# Antibody Fv variants against the protease Prp

The target was the ribosomal processing cysteine protease Prp from Clostridia.

Target sequence (residues cited without a prefix): MHFIIWSDDQGRIRGFELSGHAGYADSGQDIVCAGVSALSIAACNGLEYFLSVAPKVQETDEHLTCELVGIPELELEKAQWILQTMTLGIEQIHSTYSQDYIFIDRRRWTPC

Starting Fv (heavy chain H: and light chain L:, each numbered sequentially): VH: QVQLQESGAGLVKPSETLSLTCGVAGGSMSGLYWSWIRQPPGKGLEWIGEIYTSGKTNYNPSLKSRVTISVDTSKSQFSLKLSSVTAADTAVYYCARFGPLVVGGRRFDYWGQGTLVTVSS VL: DIQMTQSPSILSASVGDRVTITCRASQSISYYLAWYQQKPGKAPTLVIYDATNLESGVPSRFSGTESGTEFTLTISSLQPDDFATYYCQQHYYKVFTFGQGTKLEIK

Backbone model:
């Protein structure tokens, strides 16, 4: 399972991407996949709940992207609390169940 | 199967408060937004606002100073109050459910049948 | 506020015709657009959600497209039941807004 975090020049998380399977167990019993999915979905819903704009979210089979588009500057701090909490949770799963199930990448977000 | 039903007075005097209740049957209110939408006769739809079961509201800025939406989950109901009404507030008022999650396709999937509220002397 | 501009305002068509209704957003709204059908004296009913997804129980002759800020609803072969008013609606920004409507009439 591959988790990508996109951050701007100030280190603020502007989006994330999740793809693939963790391969910890069979479908329906893979607690690594279930945990990462729950954290990612909760973050998307929290962004929608607390911010004035919905995040740009695209979901396909085994792929989820989430991006902050058109977010007011004043709301970026609330977004960080939500997104950094999600990231902390995913990092704990990564360290708890072996680094071989989740690959975490941090990349530079650019508007264009 | 979720069912929504508007109730309240169909005639309101100018400057008074319009008050409606939406009863929700056949499902839980949790995890969803509950909205009021109105339609003046022969015209389009206008979103009034929404409430989540936490009590958090979002209102149309054009109406925000006059609108209160509240929820009572123990009665499976949510309500609309619109103060200082004028003839311009004459419309069919709908309650509607908005959801489920942002991942899963948020939409107005269930609507009440609507109730006409006329503002007249 | 996001303005949703529908065209045409009135569309006259015959049973069996292919018709397209257009909705343009004043700003990017991603794919967060829905199409509703409303018959006289009735509440709106959902046709398309997330710009392109057909709601359960809606006939496959209905389809939606997205290109930038322009969204379309297409009915590939009109049936008598399809004559109604259609509204687009955005839910990207919390002040949800509807298009002004397109009335689809027999002629």
């Amino acid at each position: 399972m591959h988790f990508i975090i996109w951050s701007d020049d100030q280190g603020r998380i502007r989006g994330f991407e999740l793809s693939g399977h963790a391969g910890y167990a069979d479908s329906g019993q893979d607690i690594v996949c279930a945990g990462v999915s729950a954290l990612s979905i909760a973050a998307c819903n929290g962004l929608e709940y607390f911010l004035s704009v919905a995040p740009k979210v695209q979901e396909t089979d085994e792929h989820l992207t989430c991006e902050l588009v058109g977010i007011p500057e004043l709301e970026l701090e609330k977004a960080q609390w939500i997104l950094q909490t999600m990231t902390l949770g995913i990092e704990q799963i990564h360290s708890t169940y072996s680094q071989d199930y989740i690959f975490i990448d941090r990349r530079r977000w650019t508007p264009c | 199967q979720v069912q929504l039903q508007e109730s309240g007075a169909g005639l309101v005097k100018p400057s008074e408060t319009l008050s409606l209740t939406c009863g929700v049957a056949g499902g839980s209110m949790s995890g969803l937004y509950w909205s009021w939408i109105r339609q003046p006769p022969g015209k389009g739809l206008e979103w009034i606002g929404e409430i989540y079961t936490s009590g958090k509201t979002n209102y149309n800025p054009s109406l925000k100073s006059r609108v209160t939406i509240s929820v009572d989950t123990s009665k499976s109901q949510f309500s609309l109050k619109l103060s200082s009404v004028t003839a311009a507030d004459t419309a069919v008022y709908y309650c509607a459910r908005f959801g489920p999650l942002v991942v899963g396709g948020r939409r107005f999937d269930y609507w009440g049948q609507g109730t006409l509220v006329t503002v007249s002397s | 506020d996001i303005q949703m501009t529908q065209s045409p305002s009135i569309l006259s068509a015959s049973v069996g015709d292919r018709v397209t209704i257009t909705c343009r957003a004043s700003q990017s709204i991603s794919y967060y657009l829905a199409w509703y059908q409303q018959k006289p004296g009735k509440a709106p009913t959902l046709v398309i959600y997330d710009a392109t997804n057909l709601e359960s129980g809606v006939p496959s002759r209905f389809s939606g497209t997205e290109s930038g800020t322009e969204f379309t609803l297409t009915i590939s072969s009109l049936q008598p039941d399809d004559f109604a008013t259609y509204y687009c609606q955005q839910h990207y920004y919390k002040v949800f807004t509807f298009g002004q409507g397109t009335k689809l009439e027999i002629k």

None of these binders was made or assayed; all structures and binding effects are predictions.

## 1. H:Y52→W/L:K94→H

The H:Y52→W/L:K94→H variant was compared with the starting Fv, the initial template, and its predicted binding was far worse. H:Y52 had rested against Y49, while L:K94 had hydrogen-bonded to the backbones of E48 and S52. The variant could not be placed reliably on the target, and the loss could not be assigned to either substitution alone.

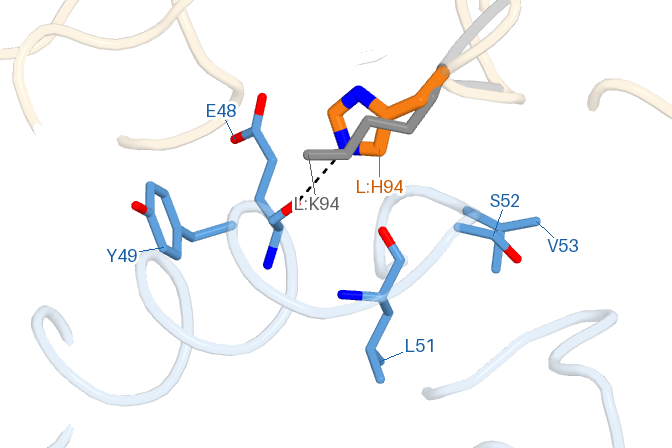
L:K94→H is shown near E48, Y49 and S52, with the old side chain gray, the new one orange and target residues blue. Each close-up shows one of several predicted models, with close polar atoms joined by dashes; a bond that most other predictions lack is treated as absent in the text.

## 2. H:P100→L

H:P100→L yielded a binder predicted to match the template, which was kept. The CDR-H3 proline had made no persistent target contact, and leucine only grazed N45. There appeared to be room for a larger side chain, with little gained from so light a touch.

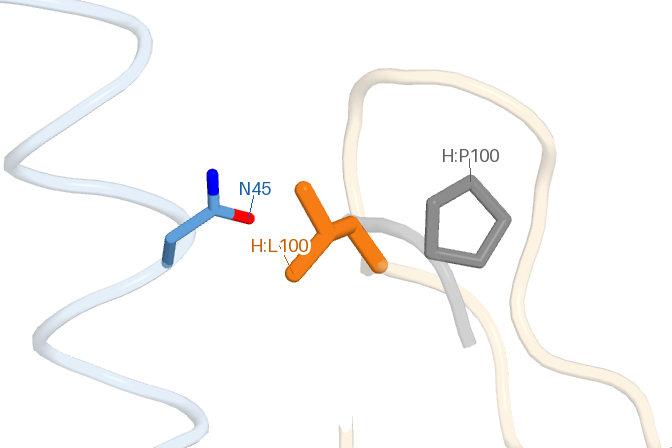
H:P100→L is shown beside target N45.

## 3. L:K94→I

Predicted binding after L:K94→I was reduced. The CDR-L3 lysine had lain against S52 and bonded to the E48 backbone; with isoleucine, no dependable binding pose emerged. A branched hydrocarbon lacks lysine's reach and charged amine, which probably suited this polar site where a target helix gives way to a loop.

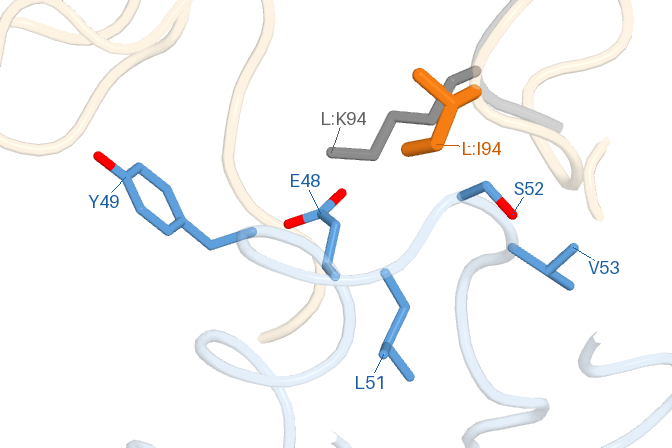
L:K94→I is shown with target E48, Y49 and S52.

## 4. L:Y31→I/L:H91→R

Computationally, the binder carrying L:Y31→I/L:H91→R bound comparably to the template and was not adopted. Isoleucine gave up the tyrosine's hydrogen bond to the V57 backbone and its packing against V57 and Q58. Arginine brushed A54, as histidine had, and also E48. L:Y32 gained a hydrogen bond to the backbone of target K56, which may have offset the losses.

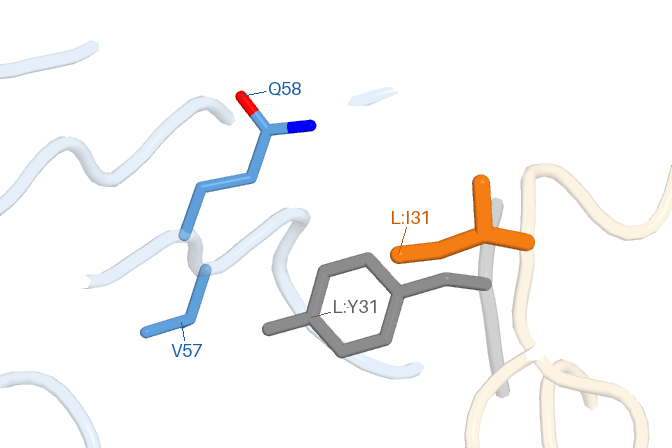
L:Y31→I is shown beside target V57 and Q58.

## 5. H:Y52→F

The H:Y52→F variant was assessed against the template, and its modelled binding was equivalent. Both rings packed against Y49, suggesting that the hydroxyl added little at this CDR-H2 position. The template kept its tyrosine.

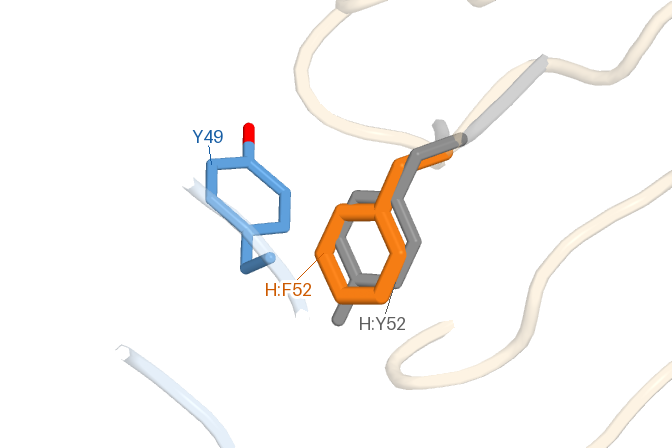
H:Y52→F is shown against target Y49.

## 6. H:P100→L/L:S30→E

H:P100→L/L:S30→E yielded a tighter predicted binder, which became the template. L:S30 had only skimmed target K56, whereas the longer, negatively charged glutamate packed against it and formed a salt bridge. H:L100 settled against N45, a contact proline had lacked. Since the leucine alone had been neutral in variant 2, the glutamate probably supplied the gain, either by itself or in concert with it.

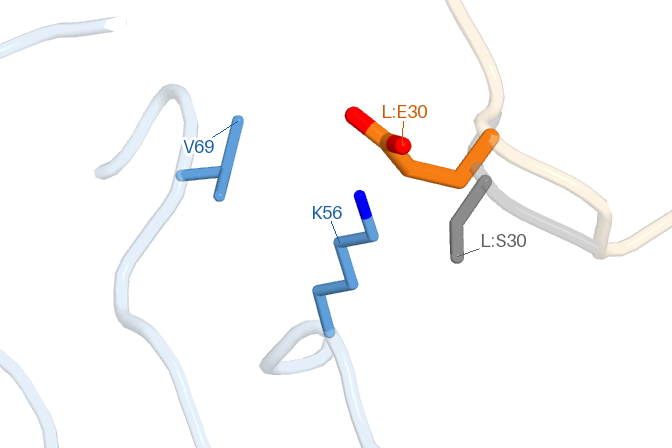
L:S30→E is shown with target K56 and V69.

## 7. H:L101→G

After H:L101→G, computed binding fell sharply. In the template, this CDR-H3 leucine packed against E48, P55 and V57 while its backbone hydrogen-bonded to N45. The glycine variant had no well-defined position on the target. Removing the side chain presumably cost that packing and made the loop more flexible, with nothing in this variant to compensate.

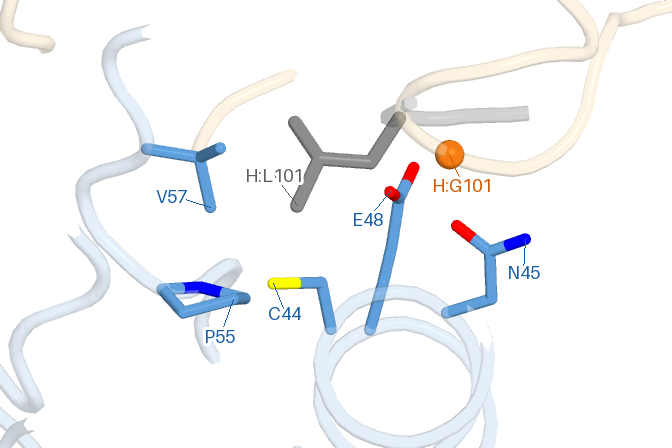
H:L101→G is shown among target N45, E48, P55 and V57.

## 8. L:E55→Q

The binder carrying L:E55→Q was computed to bind less well than the template. Neither residue at this CDR-L2 position held a target contact, so the effect of removing the charge appeared indirect. H:L101 shifted from E48 and P55 to I41 and C44, H:Y33 lost its packing against Y49, and L:Y31 picked up target K56. The rearranged contacts may have been a poorer fit.

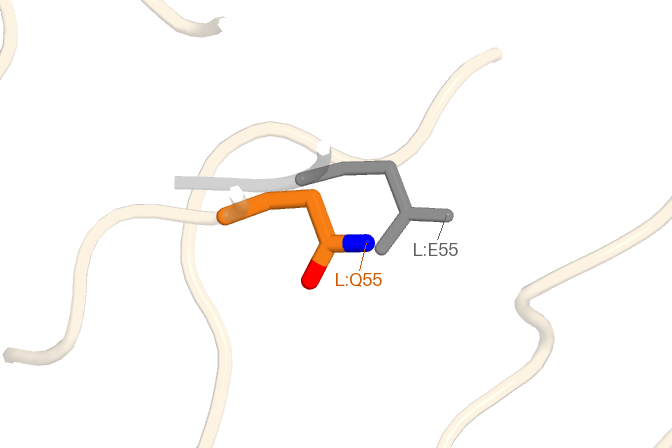
L:E55→Q is shown with no target residue near enough to draw.

## 9. H:L101→G/L:Y93→S

The H:L101→G/L:Y93→S variant was set against the template; predicted binding was about equal, and the template stood. Glycine lost the leucine's packing and made its backbone hydrogen bond to E48 instead of N45. Serine traded the tyrosine's packing against V53 for glancing contact with S52 and V53. H:L100 moved from N45 to E48, H:V102 exchanged I41 for E59, and H:Y33 left Y49.

Glycine alone had been very costly on this same template, so the serine apparently compensated, perhaps by giving the loops room to resettle.

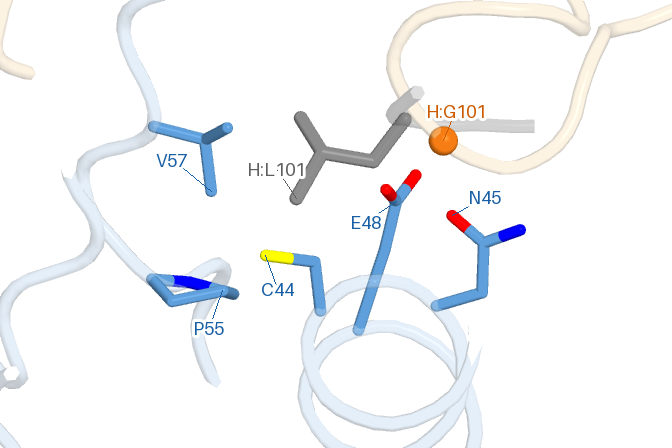
H:L101→G is shown with target C44, N45, E48, P55 and V57.

## 10. L:K94→Y

L:K94→Y yielded a far looser predicted binder. The lysine's hydrogen bonds to E48 and S52 gave way to a complex too uncertain to interpret. Histidine, isoleucine and tyrosine had now each accompanied a loss here, pointing to a need for a slender, flexible, positively charged side chain.

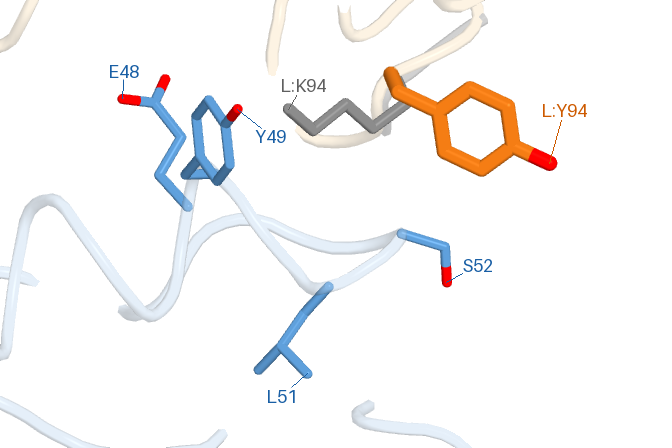
L:K94→Y is shown laid onto the template's pose, near target E48, Y49, L51 and S52.

## 11. H:L32→Y

Predicted binding after H:L32→Y was improved, and the substitution entered the template. Neither leucine nor tyrosine maintained contact with the target, so the contacts did not explain the gain. An effect on the shape of CDR-H1, next to the interface residue H:Y33, was one possibility.

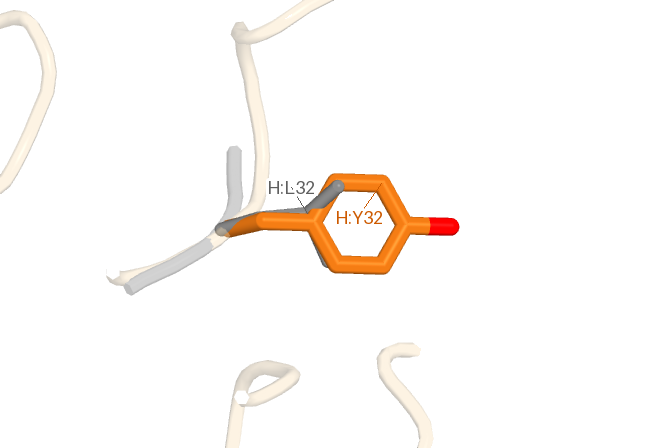
H:L32→Y is shown with no target residue within drawing distance.

## 12. L:Y31→K

Computationally, the L:Y31→K binder bound about as well as the template and was not carried forward. Lysine preserved the hydrogen bond to the V57 backbone but lost the packing against Q58. Its neighbour L:E30 lost the salt bridge to target K56 and gained contact with V69. As in variant 4, the ring at L:31 seemed dispensable.

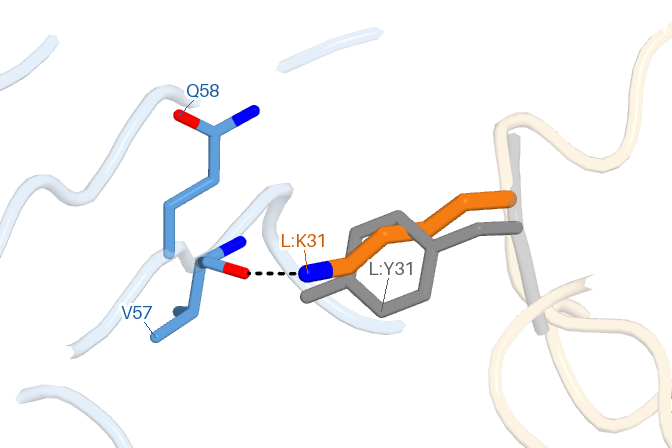
L:Y31→K is shown next to target V57 and Q58.

## 13. H:S54→V

The H:S54→V variant was compared with the template, and its expected binding was worse. The CDR-H2 serine had hydrogen-bonded to Y49, whereas valine, which has no hydroxyl, hardly met that residue. The likely cost was a polar interaction lost without useful packing in return.

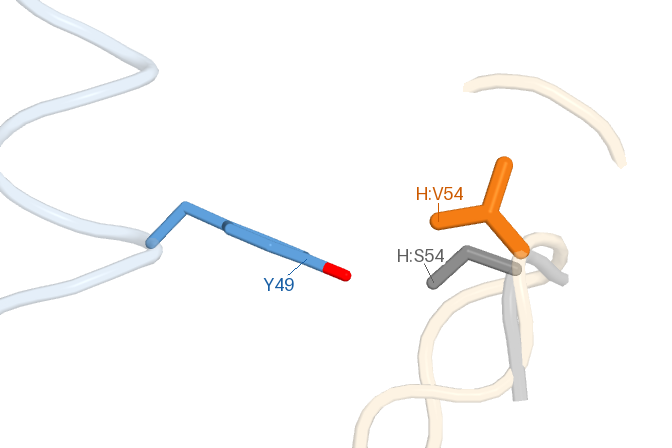
H:S54→V is shown beside target Y49.

## 14. H:L101→G/L:E30→N

H:L101→G/L:E30→N gave a binder modelled as weaker than the template. Glycine again shed the leucine's packing and bonded through its backbone to E48. Neutral asparagine still lay against target K56 but could not form the salt bridge. H:L100 moved from N45 to E48 and Y49, H:V102 left I41, and L:Y32 stopped packing against K56. Either substitution could have contributed.

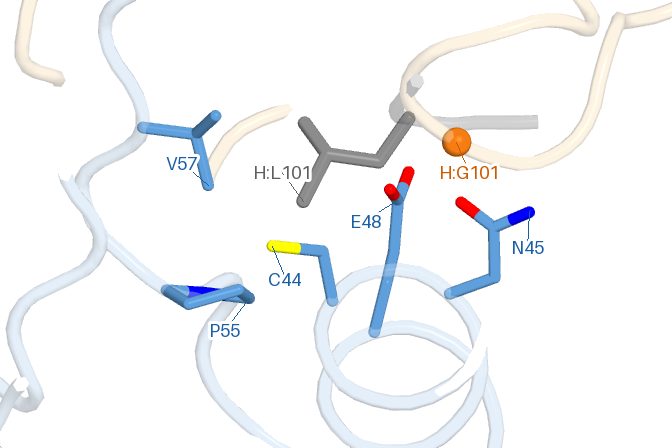
H:L101→G is shown near target N45, E48, P55 and V57.

## 15. H:Y52→H/L:E30→S

Computed binding after H:Y52→H/L:E30→S was greatly reduced. Histidine still packed against Y49, though with a smaller, more polar ring. Serine replaced the salt bridge with only faint contact to target K56, and L:Y92 lost its packing against A54. The result agreed with a useful role for glutamate, but a cost from histidine could not be excluded.

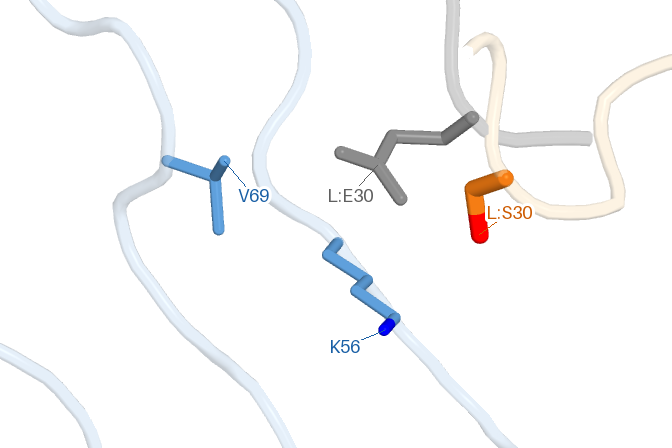
L:E30→S is shown with target K56 and V69.

## 16. L:Y93→S

The binder carrying L:Y93→S was predicted to bind better than the template and replaced it. Tyrosine had packed against V53, while serine only brushed S52 and V53. The adjacent L:K94 regained its hydrogen bond to the E48 backbone and packed against Y49. Packing was lost between H:V103 and I41, L:Y32 and K56, and L:Y92 and A54. The smaller residue may have let CDR-L3 seat more favorably, consistent with its apparent benefit in variant 9.

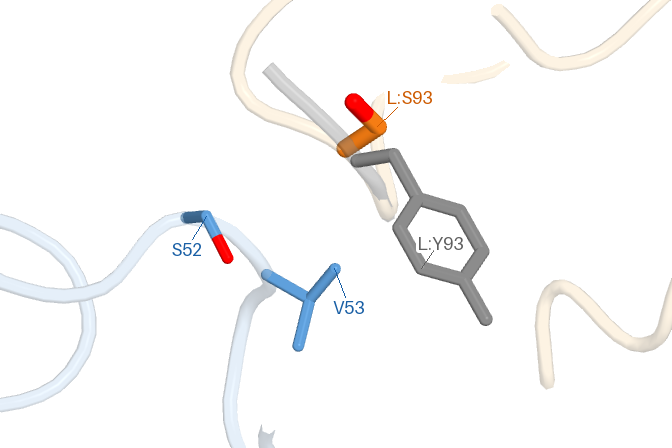
L:Y93→S is shown beside target S52 and V53.

## Final design

The best design was variant 16, carrying H:L32→Y/H:P100→L/L:S30→E/L:Y93→S. Its predicted binding was far better than that of the starting Fv, and its interface was modelled with moderate confidence.

Final sequence: VH: QVQLQESGAGLVKPSETLSLTCGVAGGSMSGYYWSWIRQPPGKGLEWIGEIYTSGKTNYNPSLKSRVTISVDTSKSQFSLKLSSVTAADTAVYYCARFGLLVVGGRRFDYWGQGTLVTVSS VL: DIQMTQSPSILSASVGDRVTITCRASQSIEYYLAWYQQKPGKAPTLVIYDATNLESGVPSRFSGTESGTEFTLTISSLQPDDFATYYCQQHYSKVFTFGQGTKLEIK

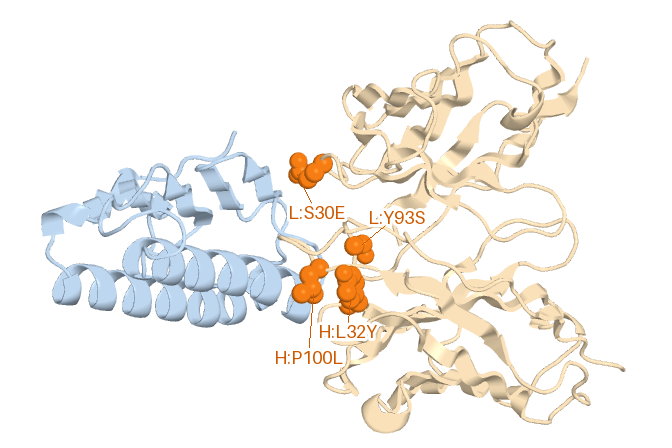
The whole final complex is shown with the target pale blue, the binder pale orange and the side chains that differ from the start as orange spheres.

## What the predictions favored

Along the target helix, the predictions favored hydrophobic CDR-H3 side chains: H:L100 against N45, H:V102 against I41 and C44, and H:L101 spanning E48, P55 and V57. Target Y49 was surrounded by H:Y33, H:K56, an aromatic ring at H:52 (tyrosine or phenylalanine) and a small hydrogen-bonding residue at H:54.

On the light chain, the clearest preference was for lysine at L:94, which engaged E48, Y49 and S52 and formed a salt bridge with E48 in the final model. L:Y32 and L:Y92, never varied, hydrogen-bonded to the target backbone. Glutamate was favored at L:30 beside target K56, although the final model showed packing there without a salt bridge. Serine at L:93 and tyrosine at H:32 seemed to help indirectly, while L:31 tolerated change.

The predictions argued against replacing L:K94, putting valine at H:54, or stripping H:L101 to glycine without a compensating change. They also disfavored glutamine at L:55, even though that position made no lasting contact with the target.